Mutations in a minibinder against a succinate dehydrogenase flavin-adding protein

The target is a succinate dehydrogenase flavin-adding protein from a hydrothermal vent metagenome, also described as the antitoxin of the CptAB toxin-antitoxin pair. The site spans a largely hydrophobic helical surface and neighboring loops.

Target sequence: MSDETSTSTLTGNTFENWRRKSLFLAKRGNLESELLLAKYLETLEEISVEKSKIFRAFLSENDQNLFRWLMTFDPKMPREAVRPPDKYTQLIQEIRENYLK

Starting binder, 92 residues: SLSERILRRFERELRRTGDPEEAFRRAFRFARRELDRVDEDDREEALFEAFEALAEIAYEAGYSLYDVFQLLVREGKMSRKAVLKALLRYVQ

Co-folded model of the target and the binder:
Amino acid sequence: MSDETSTSTLTGNTFENWRRKSLFLAKRGNLESELLLAKYLETLEEISVEKSKIFRAFLSENDQNLFRWLMTFDPKMPREAVRPPDKYTQLIQEIRENYLK
Amino acid sequence: SLSERILRRFERELRRTGDPEEAFRRAFRFARRELDRVDEDDREEALFEAFEALAEIAYEAGYSLYDVFQLLVREGKMSRKAVLKALLRYVQ
Repeated sequence: MSDETSTSTLTGNTFENWRRKSLFLAKRGNLESELLLAKYLETLEEISVEKSKIFRAFLSENDQNLFRWLMTFDPKMPREAVRPPDKYTQLIQEIRENYLK
Repeated sequence: SLSERILRRFERELRRTGDPEEAFRRAFRFARRELDRVDEDDREEALFEAFEALAEIAYEAGYSLYDVFQLLVREGKMSRKAVLKALLRYVQ
């Protein structure tokens, strides 16, 4: 079955519905993870279908992993116990950079 | 720099006591006092410098980055959002 791997982008009402549900799902983490995720989602104006799926997969990870990957992984002193899966590396960097802006 | 001064304080206390946890606590209290004396315009950068040094020595004392974050917020009375920015800057 073909999937939505096209380069299409969620915009308009489709994007807003996706964002609103994502914000709801992000409120299950610890306070610090919630702050990072919420700011990322609130400043986002659109998202590709591919990235939206990666973000939702990220939100489906358990709260301890989200916390470790967002809050404690230090690429300058990488530790295997807190290393994120490669598929999330770019997303985590974007979330962190957006919060620091 | 504040970061270097905190690291030197930790090293001195560690040599004196032989106790990494005590040395860390001494370095933390030193950092807190120095941060209280920083002008508001310089506070964000000073907080980052303090976080950087404390995070580095925390590893030797058995503390996590989150422990450093919590100490600065709870005992250091620093803004949660400000310390979060320092932590994120450190791990970026």

The target's helices contribute Leu31, Glu32, Leu35, Leu36, Phe67, Met71, Arg96, Tyr99 and Leu100, and its loops include Asn30 and residues 72 to 77. The binder approaches mainly through its fourth and fifth helices. All structures and binding outcomes here come from computation, not measurement. Each round mutates the baseline, the best design so far, and is compared with it.

Round 1 changes leucine 88 to phenylalanine in the fifth helix, where the leucine packs against target Leu36, Arg96, Tyr99 and Leu100. The mutation is predicted to make binding weaker. No reliable pose emerges, perhaps because the ring fits poorly among these neighbors.

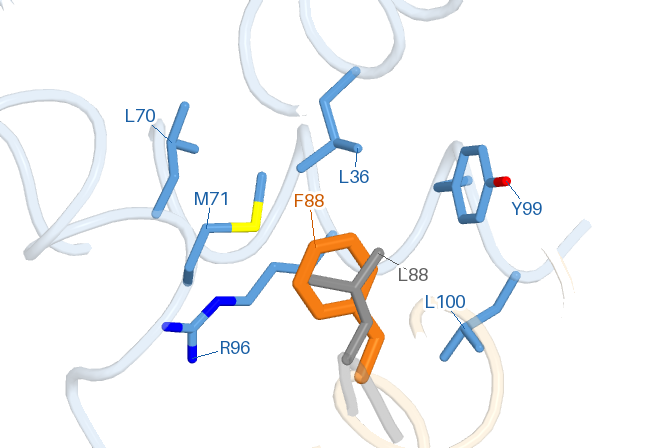
Leucine 88 (gray) to phenylalanine (orange), with target residues in blue, including Leu36, Arg96, Tyr99 and Leu100. These views use one predicted model apiece and draw its polar contacts as dashes; some don't hold up in repeat predictions, and the text doesn't count them.

Round 2 changes phenylalanine 69 to isoleucine in the fourth helix, replacing a ring that rests on target Glu32. The variant is computed to be affinity-lowering. Its placement is uncertain, and branching next to the backbone may suit this helical position badly.

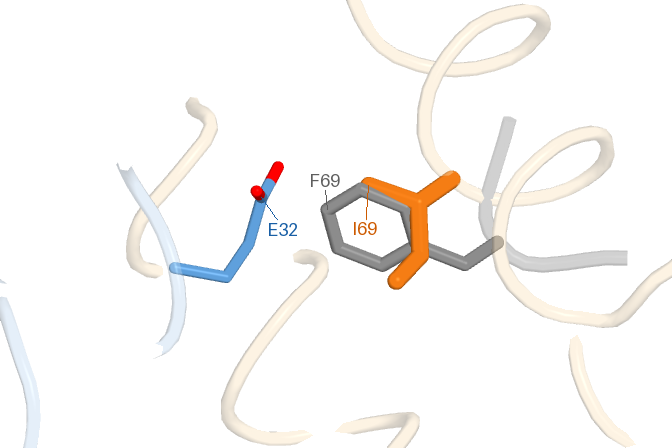
Phenylalanine 69 to isoleucine, beside target Glu32.

Round 3 changes lysine 81 to phenylalanine, at a fifth-helix position that only grazes target Leu35 and Tyr99. This is modelled as unfavorable for binding. The complex cannot be placed with confidence, which such light original contacts do little to explain.

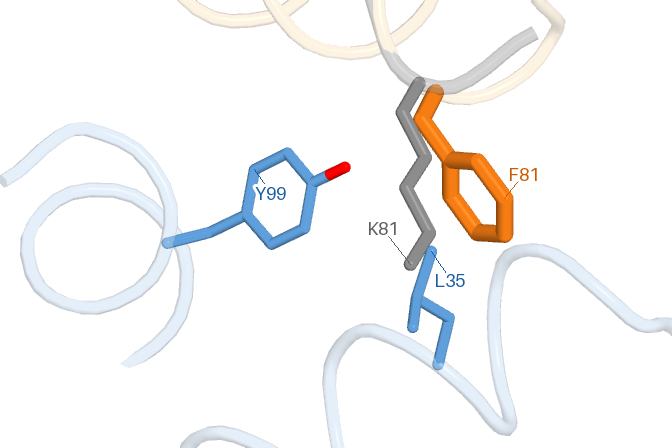
Lysine 81 to phenylalanine, near target Leu35 and Tyr99.

Round 4 changes arginine 80 to glutamate. The arginine, also in the fifth helix, lies against target Leu31 and forms a salt bridge with Glu32. The variant is expected to bind the target worse. It has no dependable pose, plausibly because repulsion between acids replaces the salt bridge.

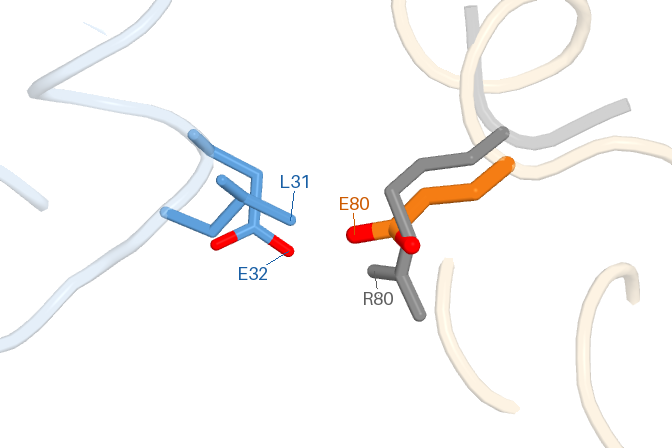
Arginine 80 to glutamate, with target Leu31 and Glu32.

Round 5 combines leucine 88 to lysine with tyrosine 90 to leucine. Leu88 sits among target Leu36, Arg96, Tyr99 and Leu100, while Tyr90 has a backbone hydrogen bond with target Lys76. The pair makes predicted binding weaker. The pose is unresolved; a positive charge near Arg96 may be costly, but neither mutation is tested alone.

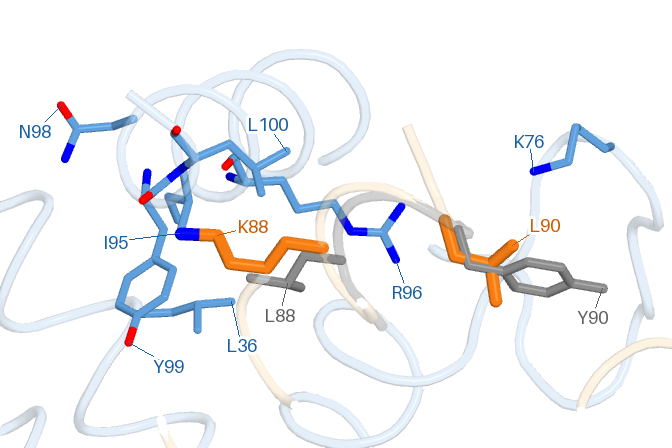
Leucine 88 to lysine and tyrosine 90 to leucine, overlaid on the earlier pose with target Leu36, Lys76, Arg96 and Tyr99.

Round 6 changes valine 91 to glutamine near the end of the fifth helix. The valine touches target Asp74 and Arg96, with a backbone hydrogen bond to the latter. The variant is predicted to be affinity-enhancing and becomes the baseline. Gln91 hydrogen bonds to Arg96 and the backbone of target Met71, so an amide that both donates and accepts probably suits this polar spot.

Elsewhere, binder Arg80 gains packing on target Leu35, and Lys81 a backbone hydrogen bond with Tyr99. Binder Lys85, Leu88 and Tyr90 give up their respective contacts with Tyr99, Leu36 and Lys76.

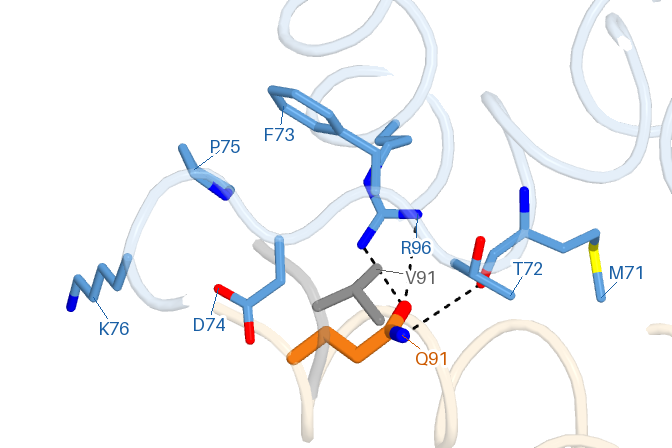
Valine 91 to glutamine, with target Met71, Asp74 and Arg96.

Round 7 changes lysine 85 to glutamate, where the lysine leans on target Leu100. The mutation is computed to be unfavorable for binding. Glu85 only brushes Tyr99 and Leu100, suggesting that a carboxylate covers this nonpolar patch less well than lysine's hydrocarbon stem.

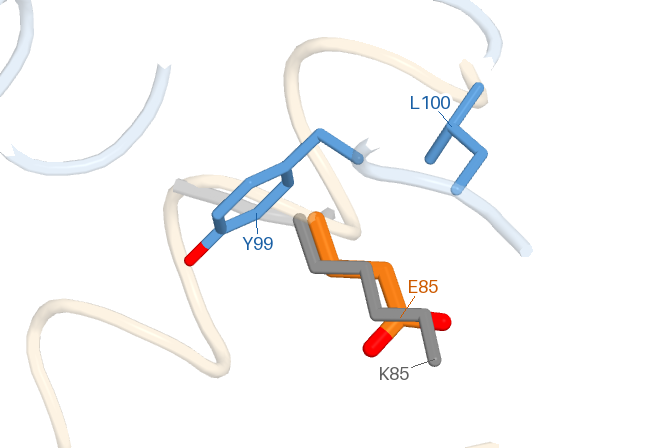
Lysine 85 to glutamate, beside target Tyr99 and Leu100.

Round 8 changes glutamine 91 to tyrosine, replacing the partner of target Arg96 and the Met71 backbone. The variant is modelled to bind far worse. No trustworthy pose remains, probably because a bulky ring cannot reproduce the amide's hydrogen bonds.

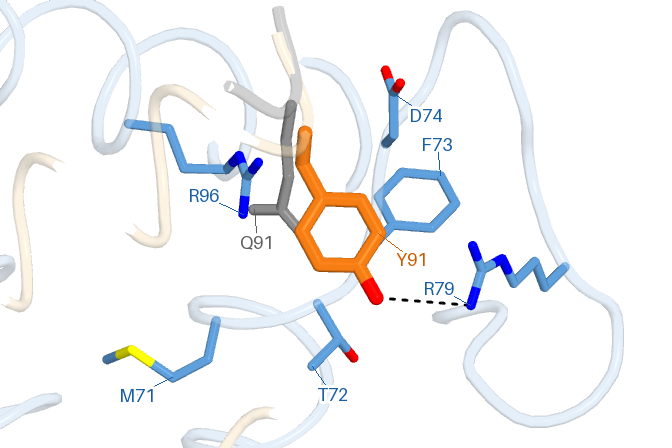
Glutamine 91 to tyrosine, with target Met71, Phe73 and Arg96.

Round 9 pairs lysine 81 to histidine with leucine 84 to phenylalanine. Lys81 contacts target Leu35 and Tyr99, while Leu84 nestles among Glu32, Leu35, Leu36, Met71 and Tyr99. Together the mutations make predicted binding much weaker. The binder's position is uncertain; crowding at 84 is plausible, though the histidine may contribute.

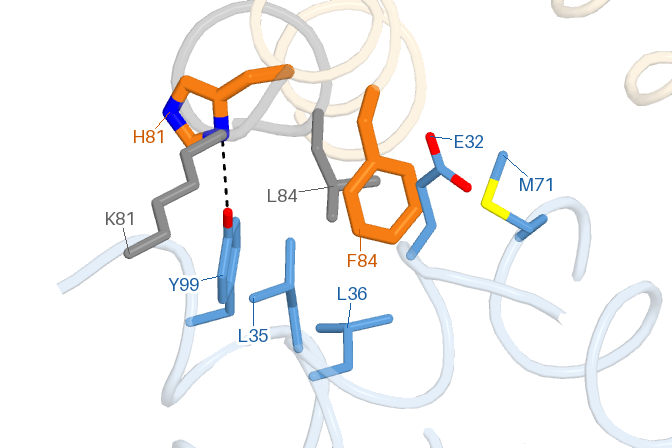
Lysine 81 to histidine and leucine 84 to phenylalanine, with target Leu35, Met71 and Tyr99.

Round 10 pairs leucine 88 to histidine with arginine 89 to glutamine. Leu88 packs against target Arg96, Tyr99 and Leu100, which Arg89 scarcely reaches, grazing only the last. The variant is predicted to be strongly affinity-lowering. It lacks a credible pose, and the polar ring at the more engaged position is the likelier, though unproven, cause.

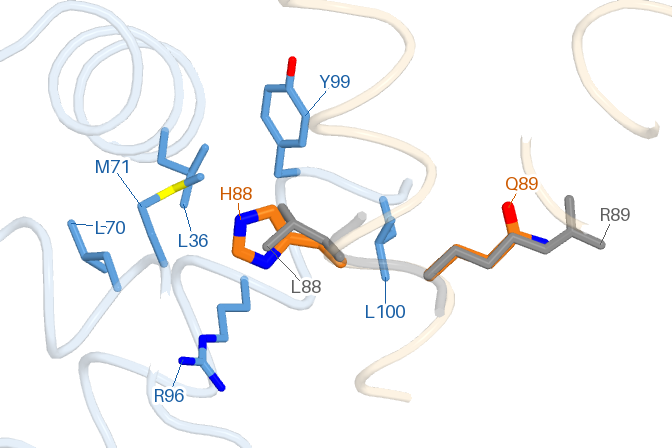
Leucine 88 to histidine and arginine 89 to glutamine, near target Arg96, Tyr99 and Leu100.

Round 11 changes arginine 80 to isoleucine. The arginine now lies along target Leu31 and Leu35 while pairing with Glu32. The mutation is computed to be unfavorable for binding. No firm pose results, suggesting that hydrophobicity alone cannot replace arginine's reach and charge.

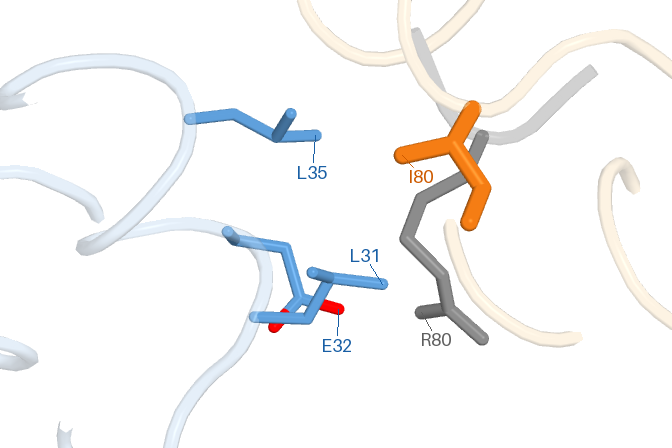
Arginine 80 to isoleucine, with target Leu31, Glu32 and Leu35.

Round 12 combines phenylalanine 69 to glutamate with leucine 84 to glutamine. Both original residues touch target Glu32, and Leu84 also meets Leu35, Leu36, Met71 and Tyr99. The variant is expected to bind far worse. Its pose is undetermined, and either an acid beside Glu32 or an amide in the hydrophobic center could be responsible.

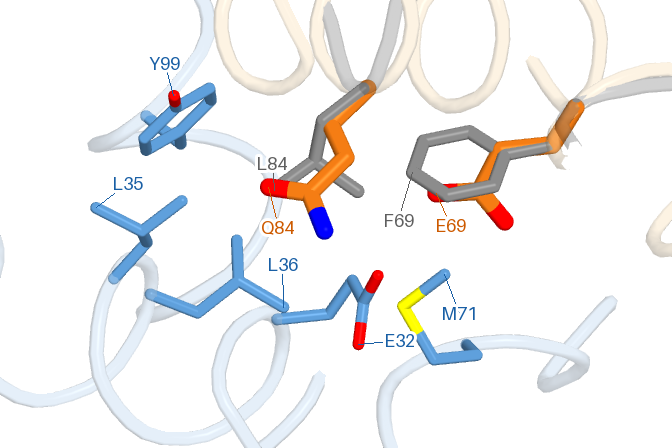
Phenylalanine 69 to glutamate and leucine 84 to glutamine, overlaid on the earlier pose with target Glu32, Leu35 and Met71.

Round 13 changes lysine 85 to valine, again at the contact with target Leu100. The mutation leaves predicted binding about the same, and the baseline keeps lysine. Val85 packs on Tyr99 and Leu100, while binder Lys81 loses its hydrogen bond with Tyr99. Nonpolar contact therefore seems to matter more at 85 than positive charge.

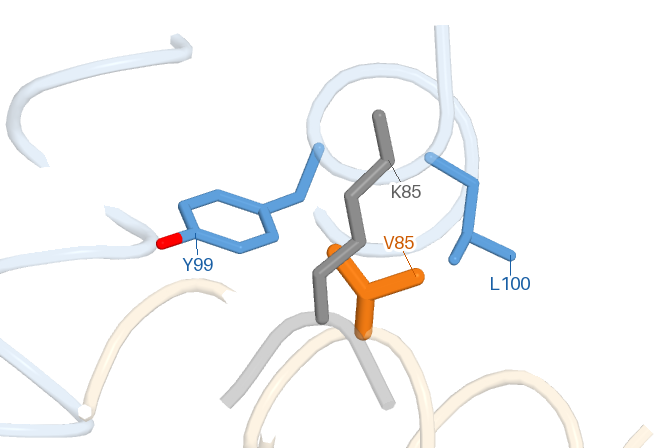
Lysine 85 to valine, beside target Tyr99 and Leu100.

Round 14 changes leucine 88 to arginine, amid target Arg96, Tyr99 and Leu100. The variant is modelled as strongly affinity-lowering. It cannot be positioned reliably, consistent with a spot that prefers a compact aliphatic group to rings or charges.

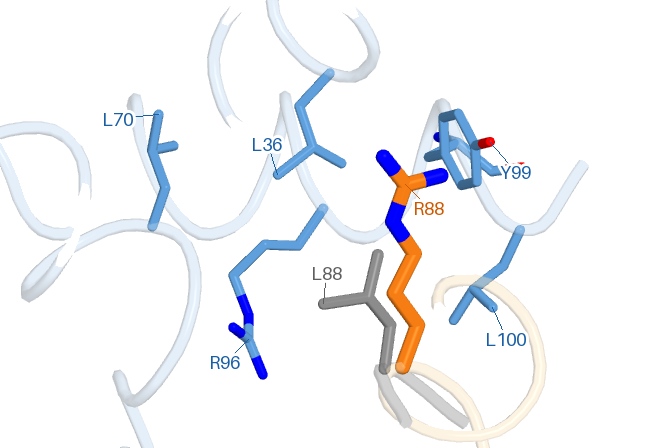
Leucine 88 to arginine, overlaid on the earlier pose with target Arg96, Tyr99 and Leu100.

Round 15 combines leucine 7 to isoleucine with leucine 87 to methionine. Leu7, in the first helix, has no consistent target contact, while Leu87 packs on target Met71. The pair is predicted to be favorable for binding and joins the baseline. Ile7 still makes no stable contact, and Met87 only skims Met71. Binder Tyr90 gains packing on target Pro75, but Tyr66 loses Met71 and Lys81 its bond with Tyr99. These contacts do not clearly explain the gain, and neither mutation can be credited alone.

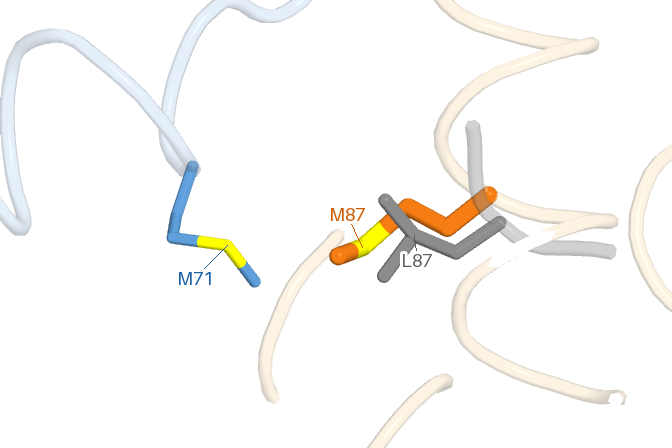
Leucine 87 to methionine, beside target Met71.

Round 16 pairs leucine 84 to methionine with glutamine 92 to lysine. Leu84 occupies the hydrophobic center, and the terminal Gln92 touches target Leu100. The variant is computed to bind far worse. Met84 keeps leucine's neighbors, Lys92 adds a salt bridge with target Glu97, and Met87 packs on Met71. However, binder Tyr66 loses a hydrogen bond to target Glu32, Arg80 leaves Leu35, and Tyr90 leaves Pro75. The interface may have shifted, through either mutation.

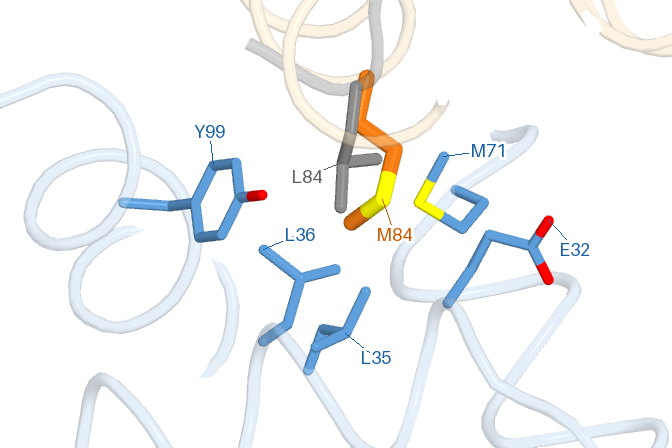
Leucine 84 to methionine, among target Glu32, Leu35, Leu36, Met71 and Tyr99.

Round 17 changes phenylalanine 69 to leucine, at the contact with target Glu32. The mutation makes predicted binding much stronger and is carried forward. Leu69 still packs on Glu32, while binder Tyr66 gains a hydrogen bond to target Asn30 and Lys81 regains its bond with Tyr99. Smaller than phenylalanine and better suited to a helix than isoleucine, leucine may let the surfaces settle together.

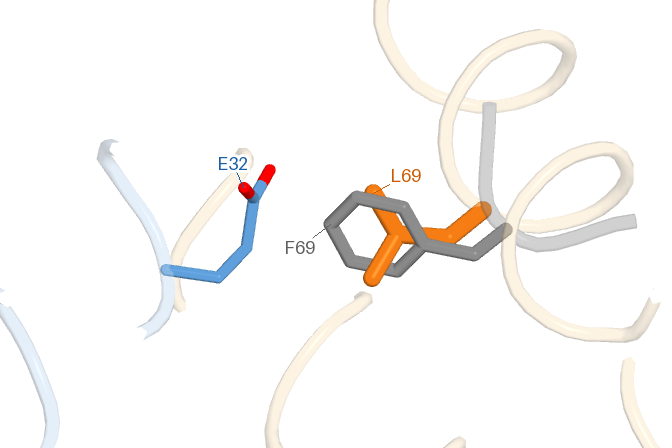
Phenylalanine 69 to leucine, beside target Glu32.

Round 18 changes leucine 84 to valine, where leucine now contacts target Glu32, Leu35, Met71 and Tyr99. The variant is predicted to be affinity-lowering. Val84 reaches only Glu32 and Tyr99, and binder Tyr66 and Tyr90 lose target Asn30 and Pro75, respectively. Valine is probably too short to fill the space.

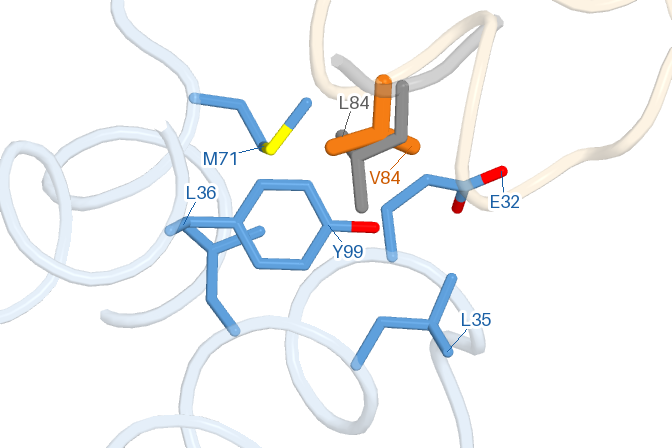
Leucine 84 to valine, with target Glu32, Leu35, Met71 and Tyr99.

Round 19 changes leucine 69 to glutamine, again against target Glu32. This is modelled as highly unfavorable for binding. Gln69 packs on and hydrogen bonds to Glu32, but binder Tyr66 loses those same interactions, and Tyr90 leaves Pro75, although Leu84 gains Leu36. The amide may compete with Tyr66 for the carboxylate.

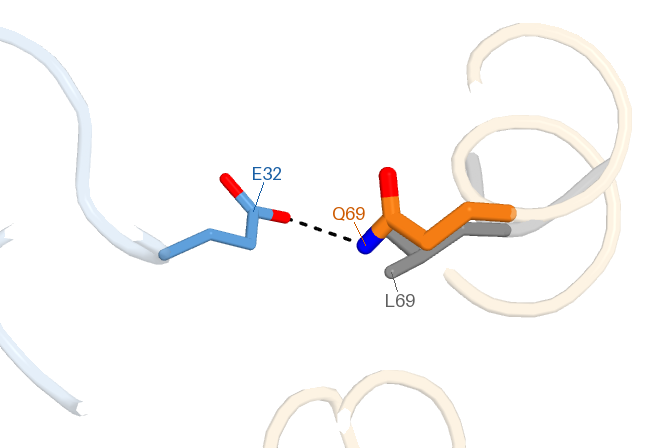
Leucine 69 to glutamine, beside target Glu32.

The best design is the round 17 baseline, carrying Ile7, Leu69, Met87 and Gln91. It is predicted to bind far better than the start, with a confidently modelled interface.

Final sequence: SLSERIIRRFERELRRTGDPEEAFRRAFRFARRELDRVDEDDREEALFEAFEALAEIAYEAGYSLYDVLQLLVREGKMSRKAVLKAMLRYQQ

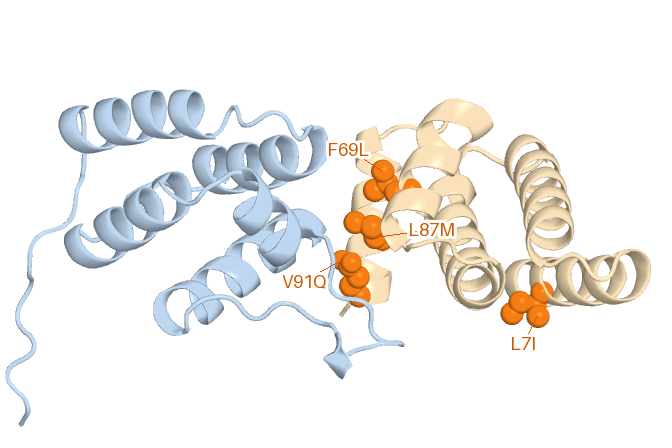
The final complex, with the target pale blue, the binder pale orange and side chains that differ from the start as orange spheres.

Against this target, the predictions favor leucines at binder positions 84 and 88, covering target Leu35, Leu36, Met71, Tyr99 and Leu100. Around target Glu32, they favor arginine at 80 for the salt bridge and leucine at 69, leaving Tyr66 free to hydrogen bond with Asn30 and Glu32. Glutamine at 91 suits target Arg96 and the backbone of Met71 and Phe73. Position 85 accepts lysine or valine, and Ile7 and Met87 are supported only together.

The predictions disfavor rings at 81, 88 and 91, positive charge at 88, acids at 80 and 85, a shorter side chain at 84, and isoleucine or polar residues at 69, although some of this evidence comes from paired mutations. They reward a close fit that preserves neighboring contacts, and an added hydrogen bond or salt bridge does not guarantee one.